# Substitutions in a minibinder against a Bacteroidota protein

The starting design is a 64-residue minibinder that lays two helices against a largely helical surface of its target, a nucleotide modification associated domain-containing protein from Bacteroidota.

Target: MKDYGCAWRILRPASLTDQIFIKAQRIRTLQKLETKKVDEDEVSEFIGIVNYSTMALIQLELGAADQPDMSSNEVMAQYNKHALAAKSLMELKNHDYGEAWRDMRVSSLTDLILQKLLRVKQIENNQGKTIVSEGIEANFQDMINYALFALIHLKNQSQP

Starting design: NKKGLTPKEREDLFGRLIGEALEDVAKSAAKKAKEEKDKDKKAFYKMNAVFAKEMAKIAKKPAN

On the binder's first helix, F14 meets target W101, while L17, I18 and L22 cover a patch formed by target L148 and I152. On the second, F51, M55 and I58 lie along the target helix spanning V75 to L84. All structures and changes in binding described here are computed predictions, not experimental observations. Each mutant is made from, and compared with, the best design so far, called the incumbent.

## E11->Y

Binder E11, on the first helix, rests against target N94. With tyrosine in its place, predicted affinity is essentially unaltered. Y11 keeps the contact and adds a hydrogen bond to the backbone of N94, apparently for little net benefit. The starting design remains the incumbent.

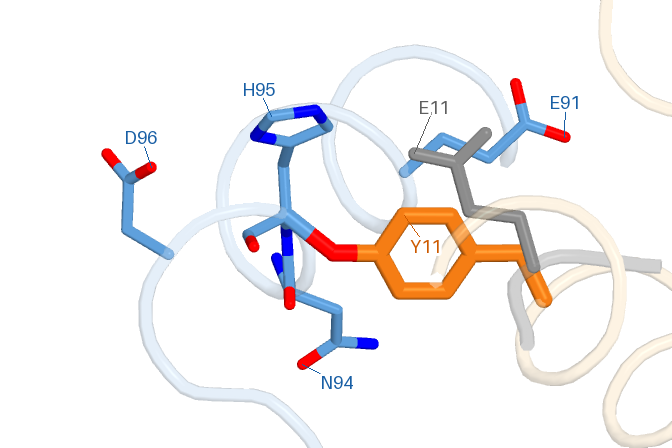
E11->Y near target E91, N94 and H95, with the old side chain gray, the new one orange and target residues blue. Throughout, dashed lines are the polar contacts of just the one model drawn; some don't hold up in repeat predictions, and the text doesn't count them.

## I58->G

Binder I58, on the second helix, nestles against target N80, A83 and L84. Against the incumbent, the glycine mutant is predicted to bind far more weakly. It cannot be placed reliably on the target. Glycine probably costs both hydrophobic packing and helix stability.

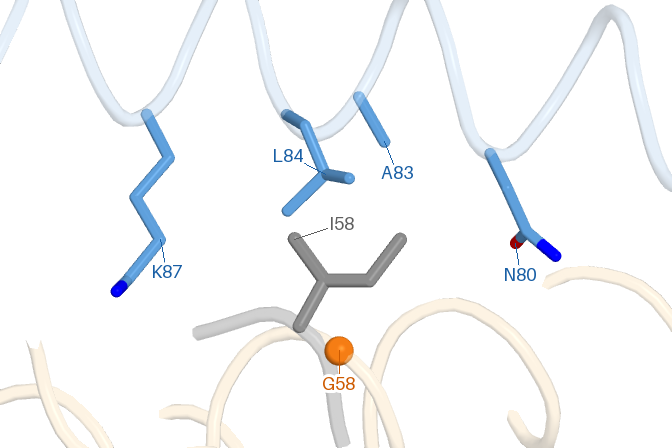
I58->G beside target N80, A83 and L84.

## E11->N

Asparagine now replaces the binder glutamate that touches target N94. According to the prediction, this mutant binds far better than the incumbent, and it takes over. N11 lies against target E91 and hydrogen bonds to its backbone, as well as to N94. A short, neutral amide seems to fit these partners while removing a negative charge beside the acidic E91.

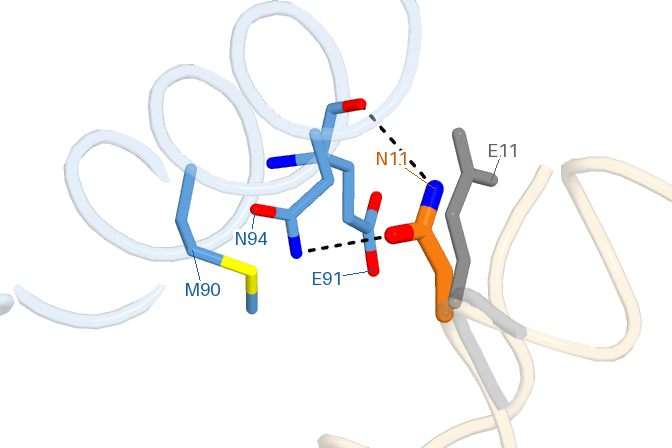
E11->N beside target M90, E91 and N94.

## K61->L and A63->T

In the binder's tail, K61 makes a backbone hydrogen bond to target K87, and A63 grazes target E91. Predicted affinity for the pair is about the same, so neither is kept. T63 gains a hydrogen bond to E91, and L61 retains the bond to K87, presumably because that bond needs no lysine side chain.

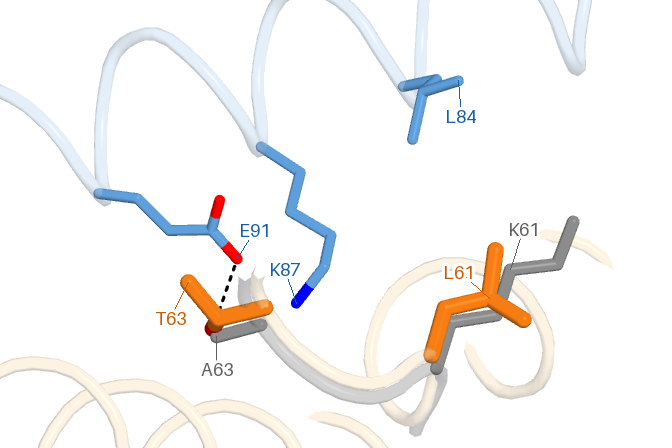
K61->L and A63->T with target L84, K87 and E91.

## A63->R

Here arginine alone replaces binder A63, at the fringe of target E91. Relative to the incumbent, modelled binding is weaker. Yet R63 forms a salt bridge with E91, and binder I58 gains a backbone hydrogen bond to target K87. These contacts do not explain the loss.

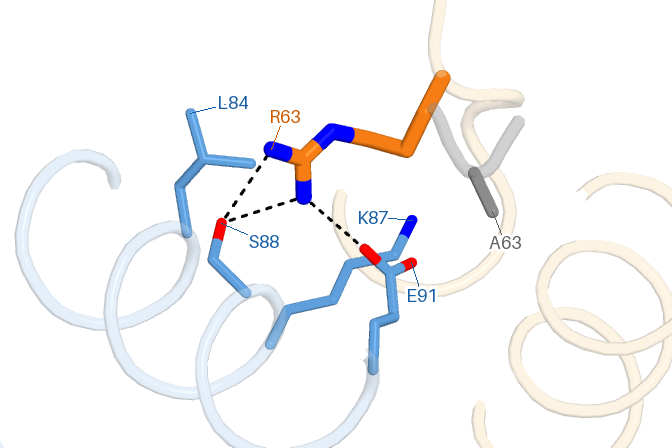
A63->R near target K87, S88 and E91.

## L22->Y and K32->L

On the first helix, binder L22 touches target L148, while K32 hydrogen bonds to the backbone of target E40 and pairs with target D41. The mutant is predicted to bind far worse than the incumbent, and no dependable bound structure emerges. Tyrosine may crowd the hydrophobic patch, and leucine cannot form a salt bridge, but the two effects cannot be separated.

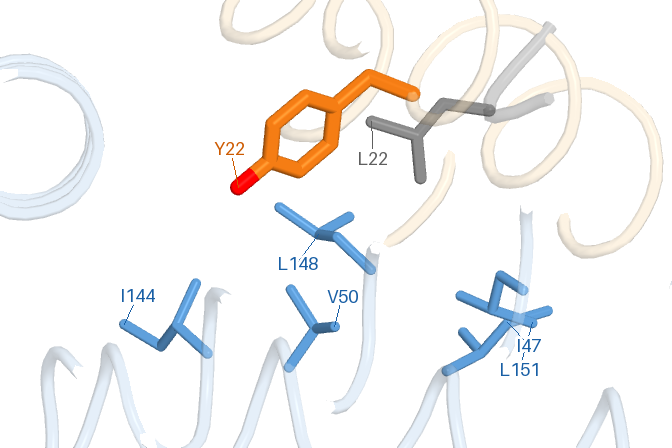
L22->Y among target I47, V50, L148 and L151.

## R10->D and N11->E

Binder R10 lies against target E99, and N11 hydrogen bonds to target E91 and N94. Predicted affinity with both positions acidic is severely compromised. D10 finds a salt bridge to target R102, but E11 loses the hydrogen bonds and brings its charge close to E91. The earlier single substitution at position 11 suggests that this reversal could suffice to explain the drop; the share of D10 is unknown.

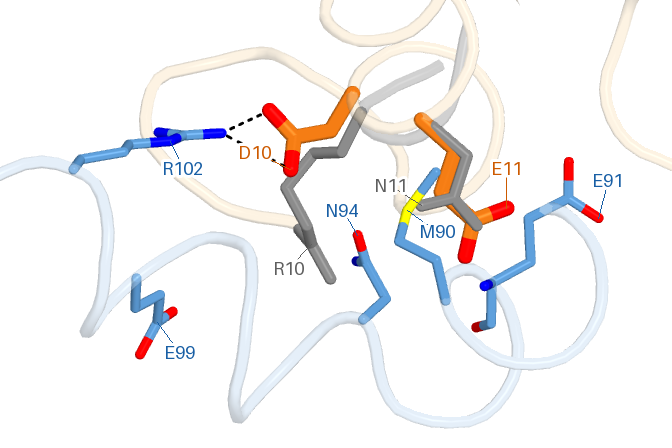
R10->D and N11->E with target E91, N94, E99 and R102.

## F51->Y

Binder F51, on the second helix, sits among target Y4, N51, V75, M76 and Y79. Tyrosine and the incumbent's phenylalanine give roughly equivalent computed binding, so F51 stays. Y51 loses touch with Y4 and V75 but keeps the other partners, suggesting that the shared aromatic ring does most of the work.

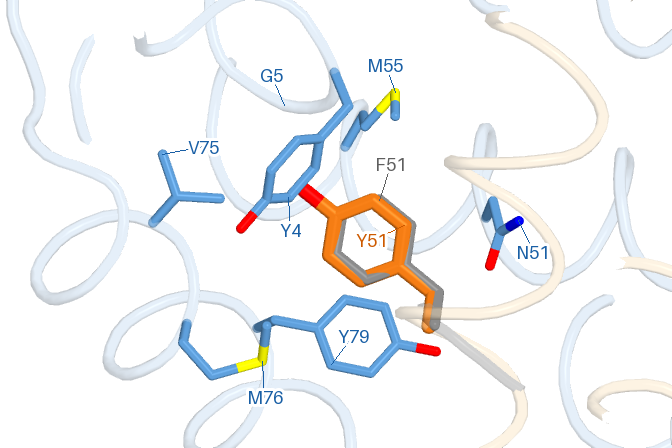
F51->Y among target Y4, N51, V75, M76 and Y79.

## I18->L

Binder I18 presses on target L148 and I152. The leucine mutant is expected to bind much as the incumbent does, and is set aside. L18 reaches the same residues, and binder M55 picks up a contact with target L148. The patch appears to accept either branching pattern.

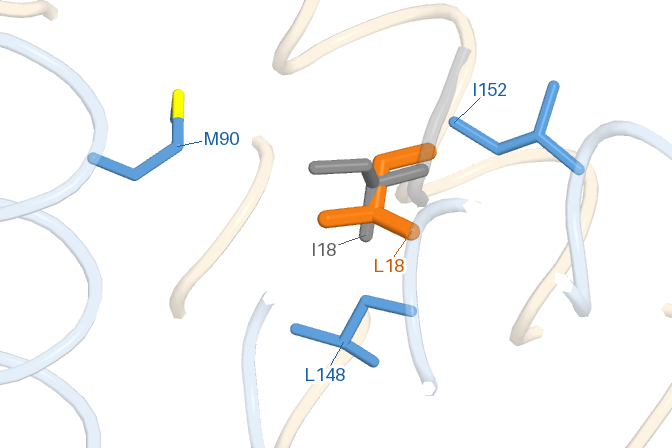
I18->L beside target M90, L148 and I152.

## A63->I

Isoleucine replaces the binder's tail alanine, which only brushes target E91. Predicted affinity is compromised. I63 settles against E91, while binder K32 loses its packing against target E40. A hydrophobic group may be a poor neighbor for a carboxylate, though the arginine mutant shows that a complementary charge is no remedy.

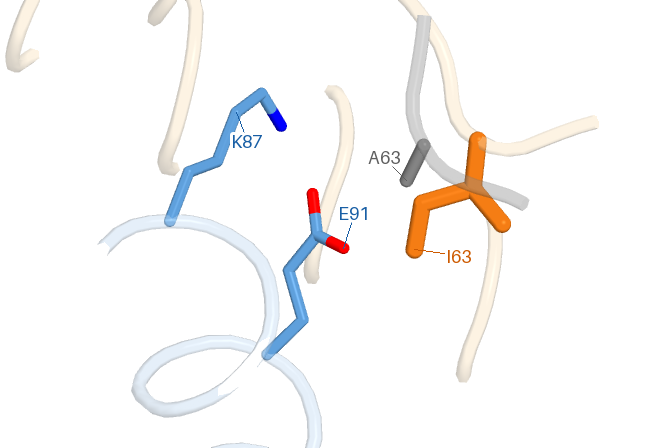
A63->I near target K87 and E91.

## E20->D and M47->R

Binder E20, on the first helix, skims target K155; M47, on the second, lies against target Y52 and M55. Compared with the incumbent, predicted binding is far weaker. D20 stays peripheral, but R47 gives up methionine's partners and scarcely reaches target G5, and binder N48 loses its hydrogen bond to target N51. A charge in a hydrophobic site is the likelier cause, although it is not tested alone.

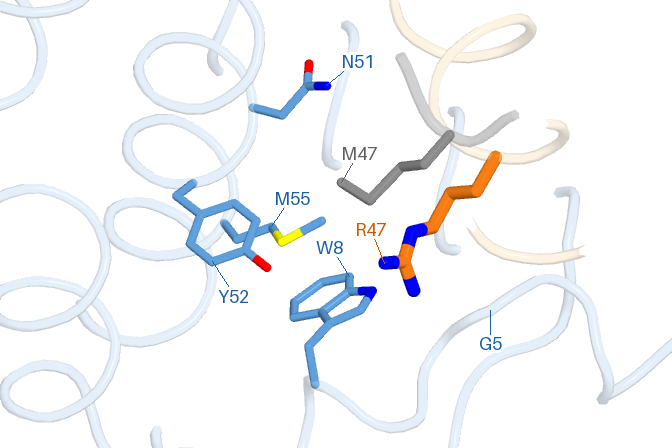
M47->R near target G5, Y52 and M55.

## A59->K

Binder A59, late in the second helix, makes only glancing contact with target K87. According to the prediction, the lysine mutant binds far worse than the incumbent. K59 pushes against target K87 and L148. Despite the added contact, a long, charged side chain probably fits badly between another lysine and a leucine.

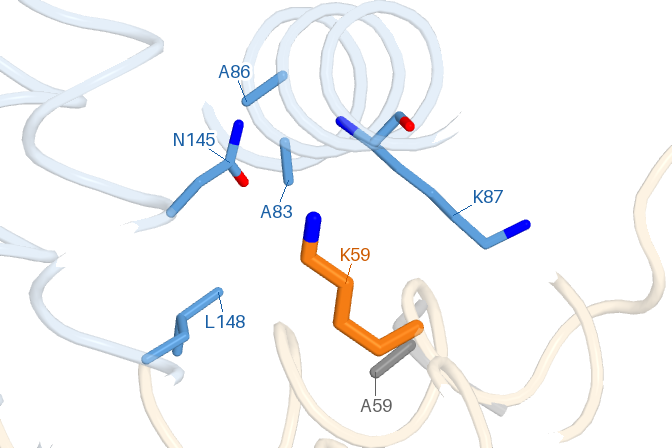
A59->K among target A83, K87 and L148.

## L13->W and I18->V

On the first helix, binder L13 just reaches target R102, and I18 covers target L148 and I152. Computed affinity is little altered, and neither substitution is retained. W13 spreads over target W101 and R102, while V18 keeps isoleucine's partners. Position 18 again looks tolerant, although opposing effects could be cancelling.

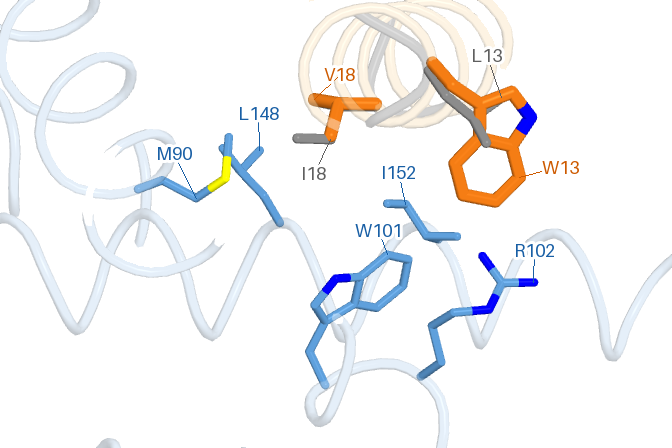
L13->W and I18->V with target W101, R102, L148 and I152.

## M55->I

Binder M55, on the second helix, touches target Y79 and A83. Next to the incumbent, the isoleucine mutant is far weaker in predicted binding. I55 retains A83 but no longer reaches Y79. The site seems to need the length and flexibility of methionine as well as its hydrophobicity.

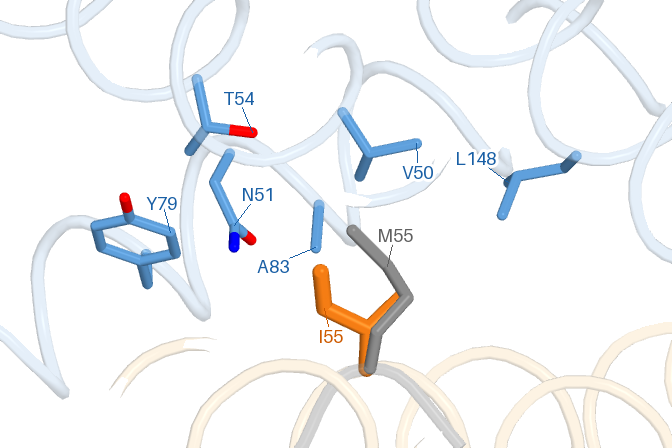
M55->I among target V50, Y79, A83 and L148.

## R10->K and N48->T

Binder R10 contacts target E99, while N48, on the second helix, touches target I47 and hydrogen bonds to target N51. This mutant is predicted to bind far worse than the incumbent. K10 and T48 preserve the packing, but the bond to N51 disappears. That loss is a plausible cause, though a contribution from K10 cannot be excluded.

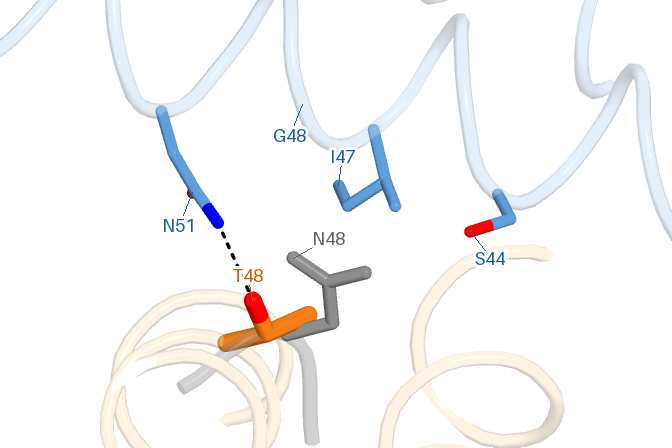
N48->T beside target S44, I47 and N51.

## F14->L

Binder F14 lies among target M90, N94, E99 and W101. Predicted affinity with leucine is improved, and L14 joins N11 in the new incumbent. L14 trades contact with E99 for target F149, and binder I18 now reaches target M90. The smaller side chain may let the first helix sit more snugly on these hydrophobic residues.

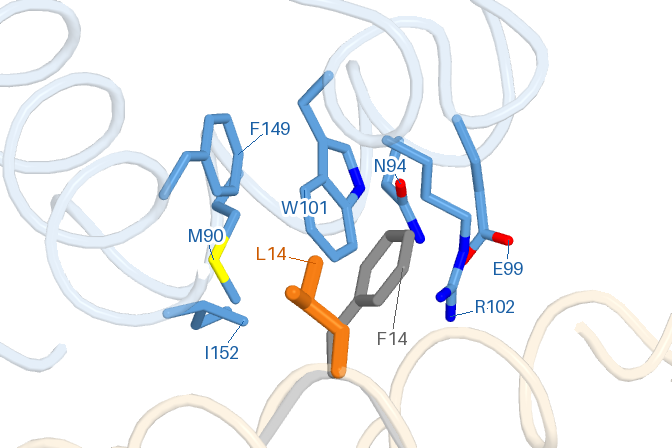
F14->L among target M90, N94, E99, W101 and F149.

## K2->R and F44->E

Neither binder K2, in the opening loop, nor F44, on the second helix, touches the target consistently. Against the incumbent, the double mutant shows stronger predicted binding, and both substitutions are carried forward. R2 forms a salt bridge with target E99, despite lying against the like-charged target R102, and E44 forms one with target K23. Either or both of these charge pairs could supply the gain.

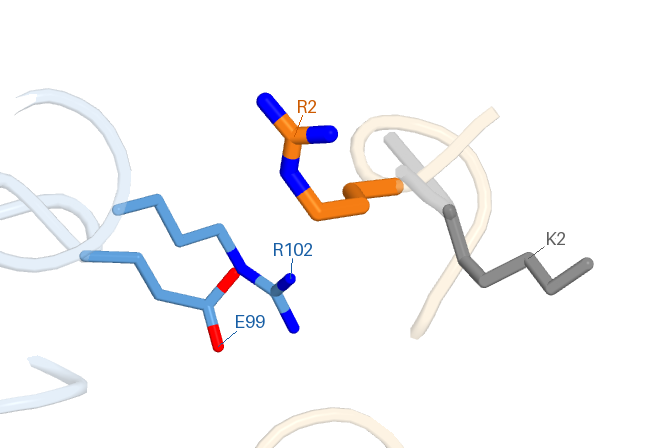
K2->R near target E99 and R102.

## A21->N and D24->W

On the first helix, binder A21 touches target I152 and K155, and D24 forms a salt bridge with that lysine. The prediction has this mutant binding about as well as the incumbent, which stays. N21 adds a hydrogen bond to the backbone of target L151, and W24 leans on target V43 and K155. These gains may offset the lost salt bridge and some lost packing elsewhere.

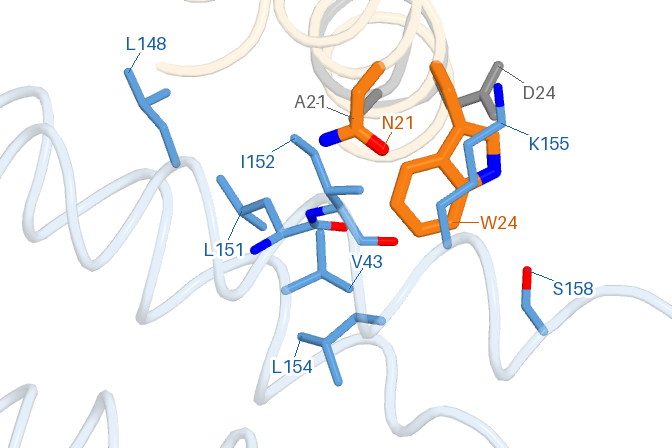
A21->N and D24->W with target V43, L151, I152 and K155.

## P7->T

Binder P7, early in the first helix, rests on target H95. Predicted affinity with threonine is effectively unaltered, so proline remains. T7 adds a hydrogen bond to H95, and binder L17 gains contact with target W101. The new bond may do little more than replace one with water.

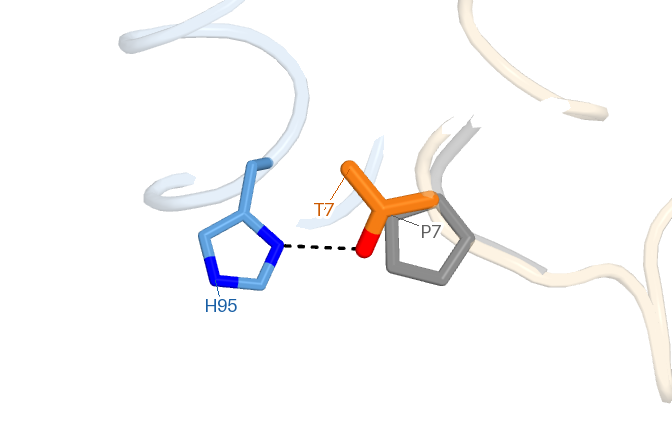
P7->T beside target H95.

## The design with K2->R, E11->N, F14->L and F44->E

The best design overall carries these four substitutions. Its interface is modelled with confidence, and it is predicted to bind far better than the starting design.

Final design: NRKGLTPKERNDLLGRLIGEALEDVAKSAAKKAKEEKDKDKKAEYKMNAVFAKEMAKIAKKPAN

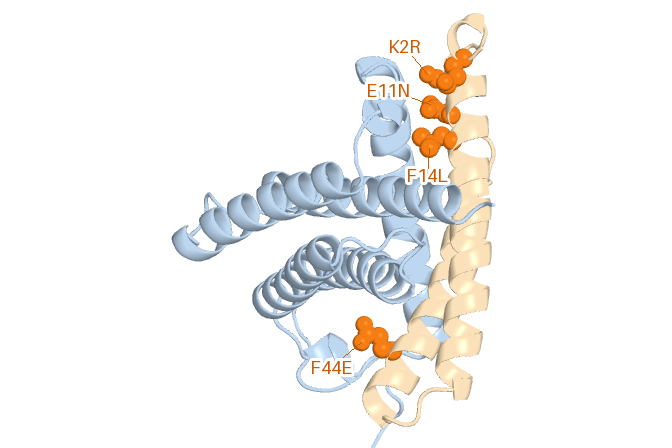
The final complex, with the target pale blue, the binder pale orange and side chains that differ from the start as orange spheres.

## What this target wants from a binder

The predictions favor a hydrophobic core of well-fitted side chains. On the binder's first helix, this means leucine at 14 against target M90, W101 and F149, and an aliphatic residue at 18 against target L148 and I152. On the second, it means an aromatic ring at 51, methionine at 55 reaching target Y79, and isoleucine at 58 against target A83 and L84. Binder L22 and M47 also appear worth keeping, on the evidence of double mutants.

Around that core, the predictions favor asparagine at binder position 11, bonded to target E91 and N94, and probably another at 48, bonded to target N51. Arginine at 2 and glutamate at 44, facing target E99 and K23, are favored as a pair.

They disfavor glutamate at binder position 11, isoleucine at 55, glycine at 58, lysine at 59, arginine or isoleucine at 63, and probably a charge at 47. An extra hydrogen bond or salt bridge does not by itself ensure better predicted binding.